Computational redesign of a minibinder against a VapC family toxin

The target is a type II toxin-antitoxin system VapC family toxin from Moraxella boevrei; the sequence shown may be one domain of it.

Target sequence: MAGLDTNSLVRYLTQDDVLQSQLASDLIDNAQISSLFIPITVILKLEWVLRSRYKFDKYRLIDVIQRLISIQSLQISHENALLNAVWLYRSHSADFADCLQTALTQDENQSPRYTFDQNASKMVDNINYND

Starting design, a minibinder: MLRRAEAAYATARRALVAARQGGSPEDRRLARRLFRFVIRVGEEHRDDDDEDGEEIHKYAYQSRLLLDANFPGASSQ

Predicted complex (target, then binder):
Amino acid sequence: MAGLDTNSLVRYLTQDDVLQSQLASDLIDNAQISSLFIPITVILKLEWVLRSRYKFDKYRLIDVIQRLISIQSLQISHENALLNAVWLYRSHSADFADCLQTALTQDENQSPRYTFDQNASKMVDNINYND
Amino acid sequence: MLRRAEAAYATARRALVAARQGGSPEDRRLARRLFRFVIRVGEEHRDDDDEDGEEIHKYAYQSRLLLDANFPGASSQ
């Protein structure tokens, strides 16, 4: 069992560094089932990096996250919340972070979530302070 | 139908987790069977736009994703 950091996933997904991308790919492609742990905070940071540094649009971000869920060697923490967050993100204009926070709050039975964000307010279980 | 789809999805998820943790081949077969059931319910209800229909679509979407990821080839029917 071992954990992966955000940059390991960036190298794997973008293949933007000849050596480091090969090392990340060798590890991920050859590891045993569910043997590489990904904390949910790594997923959140990954989304930020891909959007801000690599200019991934929403649909490419959804594709990447779905791909990570499908990789057998990876064990992503809070997988149920991640699946729900992807569904919310596909269905709403809110940022991925708001979708993930909504889903995590739902999984903890602590809904509703209070937010100042107008787009997030449109999702189920969110309340805007001005409402 | 939502309650049946929801229960099937939850049971499939538990069986998949058990299979990943060294569970039996029966756990994998159960997870595969139940994900396929939820997908079929989603197809039968694709035109249902109410709150229950939207939840069914969610479970069917998630079931398709997990089925394809963990049972390559099973989704080809």

Every structure, contact and binding outcome described here was computed, and none was measured in a laboratory.

1. Two substitutions in helix 3 of the binder, H to Y at position 57 and L to F at position 66, were made together in the starting design, which served as the reference. Predicted binding was greatly reduced, and the reference stayed as it was. In the reference, H57 lay against the target's W87 and L66 against the target's L83. The candidate's model did not settle into a reliable pose, so no contacts can be read for Y57 or F66. Both new side chains are larger than the ones they replaced, and the extra bulk may have been hard to fit.

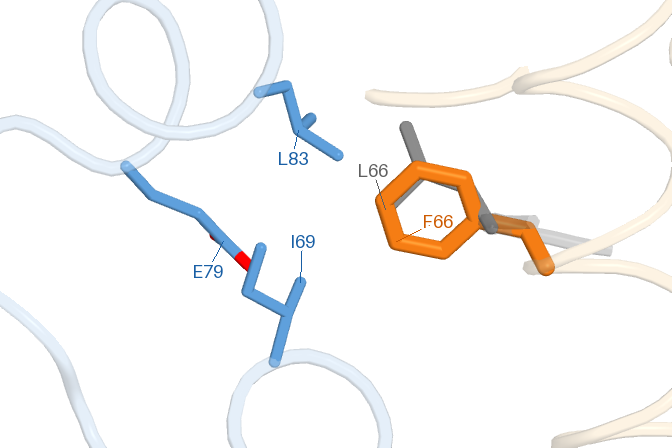
Close-up of L66F, with the old side chain in gray, the new one in orange and the target's I69, E79 and L83 in blue. In every panel, a dashed line is a polar contact in that particular model; the text goes by what most predictions agree on, which may be fewer bonds.

2. The next candidate carried Y to E at position 61 and A to M at position 69, both in helix 3. It was predicted to be far inferior to the reference, which was kept. Y61 had packed against the target's V86, W87 and R90 and hydrogen-bonded to its Q66. A69 had rested on the target's S70, while its backbone hydrogen-bonded to Q72. With both residues changed, the modelled complex was too uncertain to show what replaced these contacts. A plausible reason is that glutamate, charged and without a ring, is a poor substitute for tyrosine beside V86 and W87.

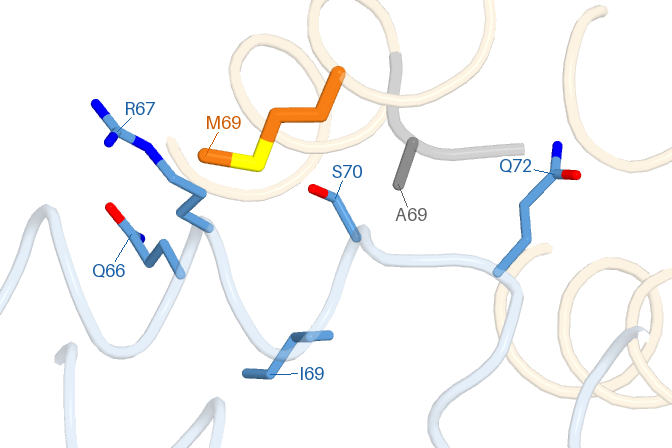
Close-up of A69M with the target's Q66, R67, I69, S70 and Q72.

3. E to P at position 54 and Q to E at position 62 were tried together in helix 3. Predicted affinity fell steeply, and neither substitution was carried forward. E54 had only grazed the target's W87. Q62 was more engaged: its side chain hydrogen-bonded to the backbone of the target's L83 and to N84, and it also packed on L83. No dependable pose came out for the candidate, so the fate of those bonds is unknown. Proline tends to disrupt helices, which may have contributed, but the pair does not show which substitution did the harm.

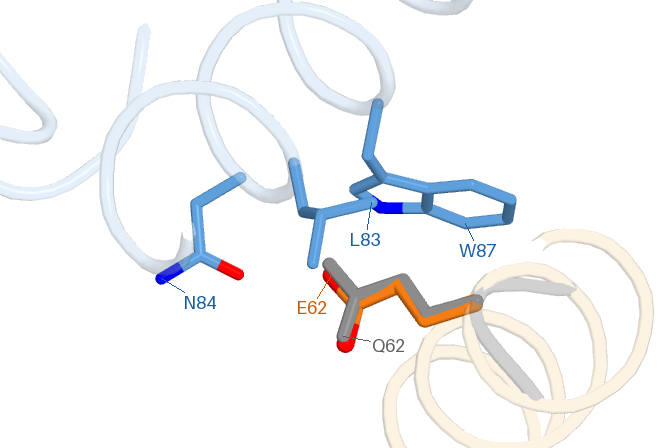
Close-up of Q62E, laid onto the earlier design's pose, with the target's L83, N84 and W87.

4. R to Q at position 20, in helix 1, was combined with Y to I at position 61, in helix 3. The pair was predicted to be strongly harmful, and the reference did not change. R20 had formed a salt bridge with the target's E79, and Y61 had held its packing on V86, W87 and R90 along with its hydrogen bond to Q66. The model gave no trustworthy arrangement for the new side chains. Glutamine is uncharged and cannot form a salt bridge with E79, which is one likely part of the loss; isoleucine also gave up the aromatic ring at position 61.

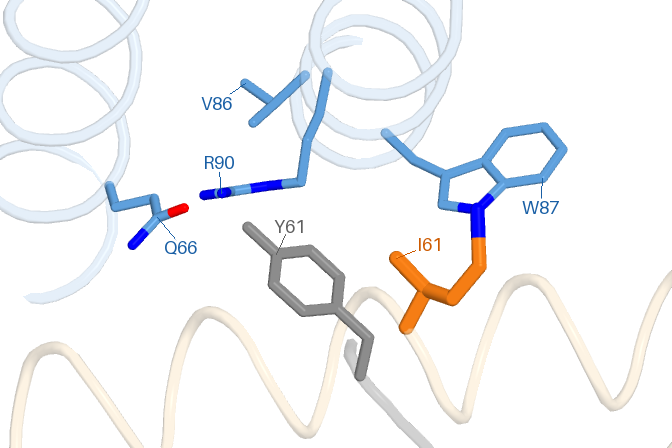
Close-up of Y61I with the target's Q66, V86, W87 and R90.

5. L to F at position 65 and N to H at position 70, both in helix 3, were substituted into the reference. Predicted binding was improved, and both were carried forward into a new reference. L65 had packed on the target's Q66 and I69; F65 kept those contacts and added L83. N70 had come only marginally near Q72, whereas H70 hydrogen-bonded to it. Elsewhere, the binder's R20 gave up its salt bridge with E79 for hydrogen bonds to S34 and the backbone of Q72, and Y61 gained one to R90. The larger nonpolar surface of phenylalanine probably helped, though the two substitutions were not separated.

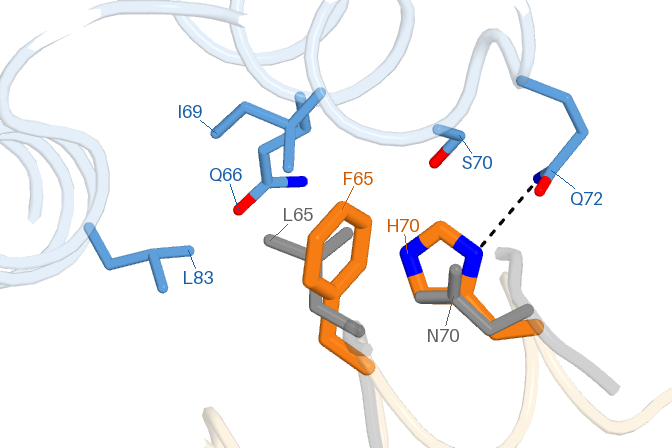
Close-up of L65F and N70H with the target's Q66, I69, S70, Q72 and L83.

6. K to R at position 58 and Q to I at position 62 came next, again in helix 3. The candidate was inferior to the reference by prediction, and the reference was retained. R58 kept the packing of K58 on the target's W87 and added a hydrogen bond to N84. I62 packed on L83 and N84, but the hydrogen bonds of Q62 to N84 and to the backbone of L83 were gone. The binder's Y61 also lost its hydrogen bond to R90. Since an isoleucine side chain cannot hydrogen-bond, the lost polar contacts at position 62 may have outweighed the one gained at 58.

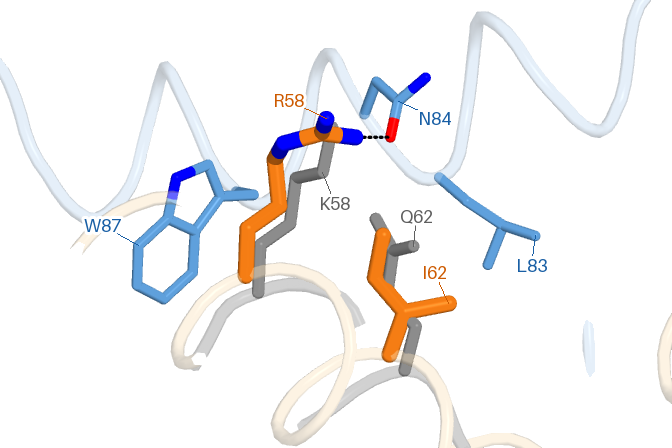
Close-up of Q62I and K58R with the target's L83, N84 and W87.

7. This candidate paired K to R at position 58 with Y to F at position 61. Predicted affinity rose by a large margin, and both substitutions entered the reference. R58 again packed on the target's W87 and hydrogen-bonded to N84. F61 lost the tyrosine's hydrogen bonds to Q66 and R90, but it stacked up contacts with V86, W87 and R90. Nearby, the binder's F65 now packed on I65 and V86, and its backbone hydrogen-bonded to Q66, while H70 lost its hydrogen bond to Q72. A nonpolar ring probably suits the surface around V86 and W87. With R58 present in both this candidate and the previous one, F61 was predicted to be a much better partner for it than I62.

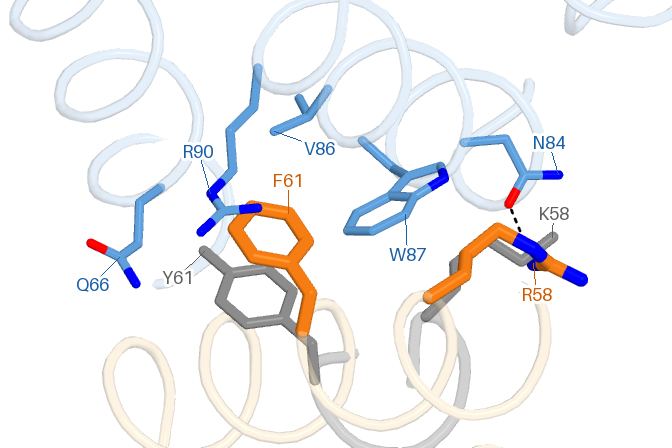
Close-up of Y61F and K58R with the target's Q66, N84, V86, W87 and R90.

8. R to Y at position 13, in helix 1, and F to S at position 65, in helix 3, were tested as a pair. They were predicted to impair binding severely, and the reference was left alone. R13 had hydrogen-bonded to the target's N80; Y13 packed on N80 and hydrogen-bonded to E79. The larger shift was at position 65, where F65 had packed on I62, I65, Q66, L83 and V86. S65 kept only a hydrogen bond to Q66. Serine is small and polar, so it probably could not cover this largely nonpolar patch.

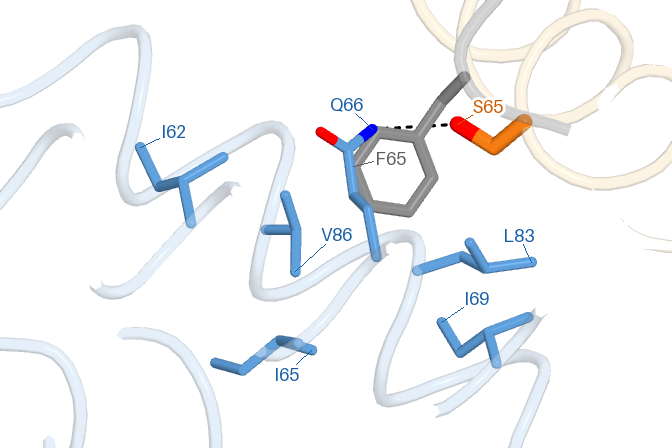
Close-up of F65S with the target's I62, I65, Q66, I69, L83 and V86.

9. Two loop positions were changed together: G to T at position 22 and A to E at position 74. Predicted binding was essentially unchanged, and the reference was kept without them. Neither G22 nor A74 had a steady contact with the target, and neither T22 nor E74 gained one. Their distance from the target is the likely reason that changes in size and charge mattered so little.

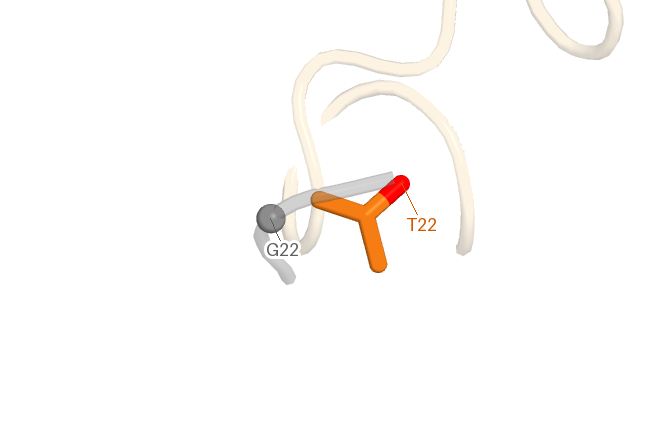
Close-up of G22T, where no target residue is close enough to be drawn.

10. In helix 3, R to K at position 58 was combined with F to L at position 65. Predicted binding was reduced, and the reference kept R58 and F65. K58 still packed on the target's W87 but no longer hydrogen-bonded to N84. L65 retained its backbone hydrogen bond to Q66, yet its packing shrank to Q66 alone, without I62, I65, L83 or V86. The binder's R20 also lost a hydrogen bond to the backbone of L74. Leucine offers less surface than phenylalanine, which may account for part of the decline.

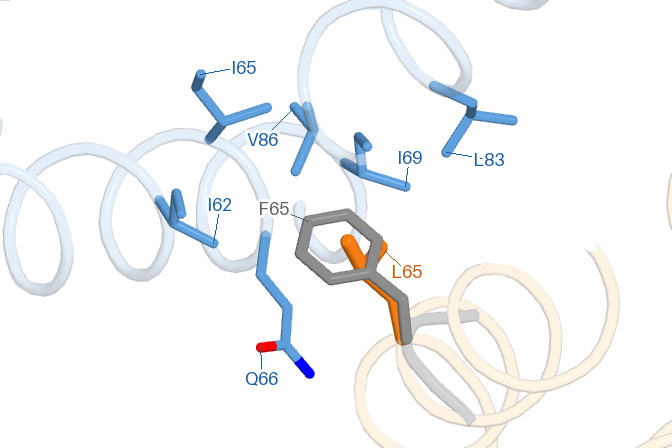
Close-up of F65L with the target's I62, I65, Q66, I69, L83 and V86.

11. E to M at position 54 and A to F at position 69 were placed together in helix 3. The candidate was much inferior by prediction, so nothing was carried forward. E54 had no more than a marginal contact with the target's W87, and A69 packed on S70. The computed complex was not reliable enough to assign contacts to M54 or F69. Phenylalanine is far larger than alanine and may have crowded the space near S70, although the substitution at position 54 could also have contributed.

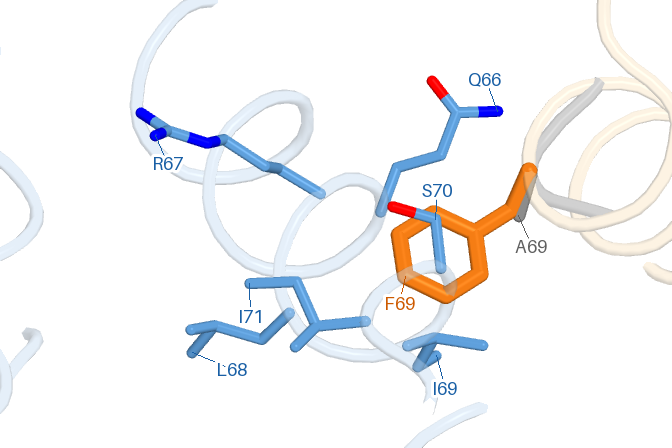
Close-up of A69F, laid onto the earlier design's pose, with the target's Q66, R67, L68, I69, S70 and I71.

12. F to Q at position 61 was joined with H to I at position 70, both in helix 3. Predicted affinity dropped sharply, and the reference remained in place. F61 had packed on the target's V86, W87 and R90, and H70 on I69. The candidate yielded no pose that could be trusted, so its own contacts are unknown. Glutamine is polar and has no aromatic ring, a probable handicap beside V86 and W87. The part played by I70 cannot be separated.

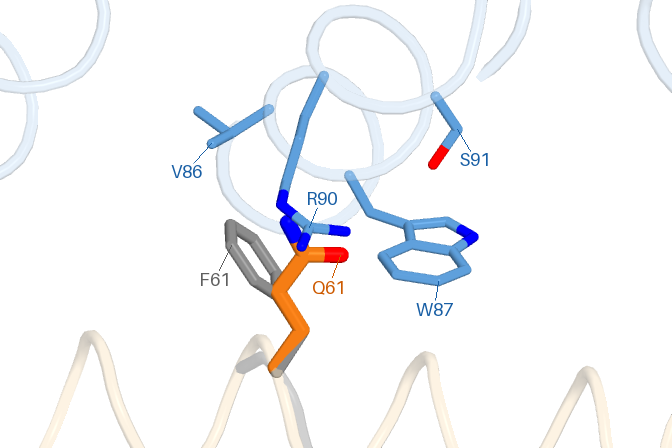
Close-up of F61Q, laid onto the earlier design's pose, with the target's V86, W87, R90 and S91.

13. The substitutions here were F to P at position 61 and A to L at position 69, in helix 3. Together they were predicted to be highly harmful, and the reference was unchanged. The contacts at stake were those of F61 with the target's V86, W87 and R90, and of A69 with S70. Once more the modelling left the placement of the new residues unresolved. Proline removes the aromatic ring and is poorly suited to the middle of a helix, so it may well have been damaging; L69 was not tested apart from it.

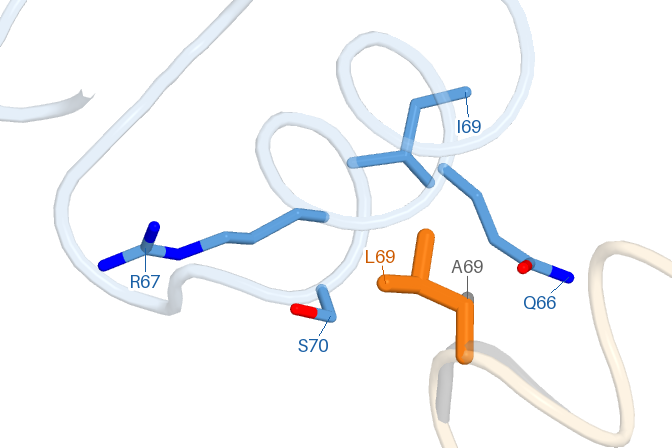
Close-up of A69L, laid onto the earlier design's pose, with the target's Q66, R67, I69 and S70.

14. E to L at position 54 and A to S at position 69 formed the next helix 3 pair. Predicted binding was greatly reduced, and the reference kept E54 and A69. This time the pose was readable. L54 touched the target's W87 as lightly as E54 had. S69 still packed on S70 and added a hydrogen bond to the backbone of Q66, while the binder's F65 gained packing on I69. These contacts do not explain so large a loss, and the cause remains open.

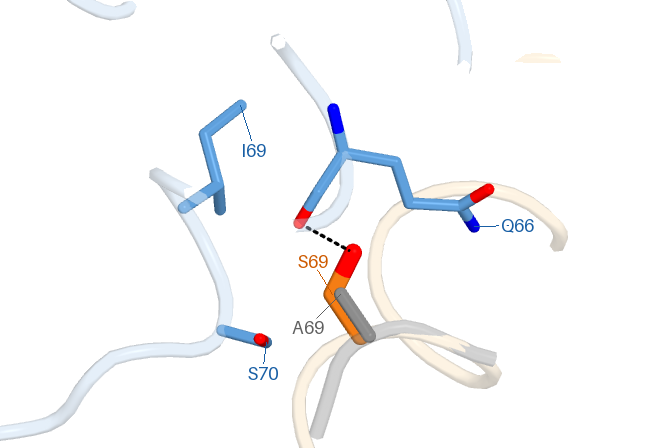
Close-up of A69S with the target's Q66, I69 and S70.

15. Two neighbors in helix 3 were substituted: F to M at position 65 and L to A at position 66. The candidate was predicted to bind less well than the reference, which was retained. M65 packed on the target's Q66, L83 and V86 but lost I62 and I65, along with the backbone hydrogen bond to Q66. A66 hardly reached L83, on which L66 had packed. The binder's R13 gained a salt bridge with E79, but R58 lost its hydrogen bond to N84. Reduced nonpolar coverage is the likely reason, with both positions possibly contributing.

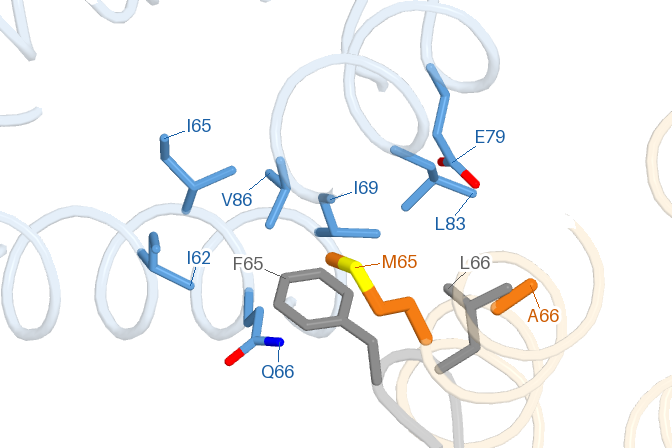
Close-up of F65M and L66A with the target's I62, I65, Q66, I69, E79, L83 and V86.

16. R to I at position 13 and R to Y at position 20 altered helix 1. Predicted binding was greatly reduced, and the reference stood. R13 had hydrogen-bonded to the target's N80. R20 had packed on I33 and hydrogen-bonded to S34 and to the backbones of Q72 and L74. No reliable pose was obtained for the candidate. Both substitutions removed a positive charge and a long polar side chain, which probably cost the binder its polar hold here.

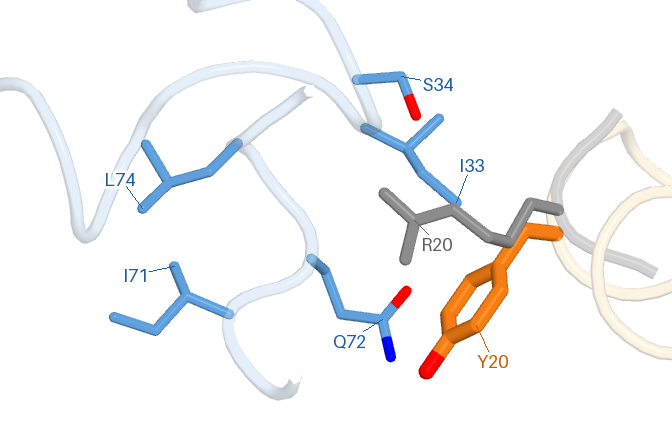
Close-up of R20Y, laid onto the earlier design's pose, with the target's I33, S34, I71, Q72 and L74.

The best design overall was therefore the reference reached with candidate 7. It differs from the starting design by K58R, Y61F, L65F and N70H, and its predicted binding is far better than the start's, with a confidently modelled interface.

Best design: MLRRAEAAYATARRALVAARQGGSPEDRRLARRLFRFVIRVGEEHRDDDDEDGEEIHRYAFQSRFLLDAHFPGASSQ

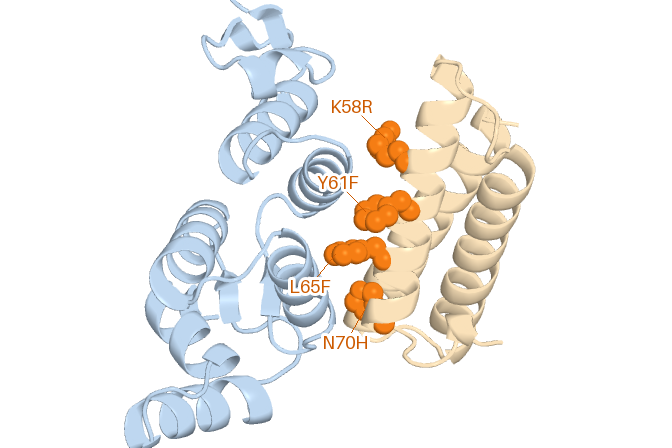
The whole final complex, with the target in pale blue, the binder in pale orange and the side chains that differ from the start as orange spheres.

What the predictions favor against this target is a nonpolar, aromatic core on helix 3, framed by polar contacts. Position 61 calls for an aromatic residue against the target's V86, W87 and R90: F was favored over Y alongside K58R, while pairs containing E, I, Q or P all fell far. Position 65 favors F, which covers I62, I65, Q66, L83 and V86; pairs with S, L or M there lost ground. L66 adds packing on L83 and H57 on W87, and the pairs that altered them did worse.

Around that core, Q62 is best kept for its hydrogen bonds to N84 and the backbone of L83, since pairs with E or I fell. R58 can reach N84 while packing on W87, but it appeared in both a losing and a winning pair, so its own value is unsettled. On helix 1, the predictions favor arginine at positions 13 and 20, facing N80 and the stretch from I33 to L74.

Position 69 is best left as alanine: M, F, L and S all came in pairs that fell far, though the serine result may belong to its partner. E54 also deserves caution, because every pair that replaced it did much worse despite its slight contact. H70 arrived with L65F, so its separate worth is unknown. Positions 22 and 74 lie away from the target and appear tolerant. Above all, the predictions advise against charged, small or polar replacements in the aromatic core, and against proline within helix 3.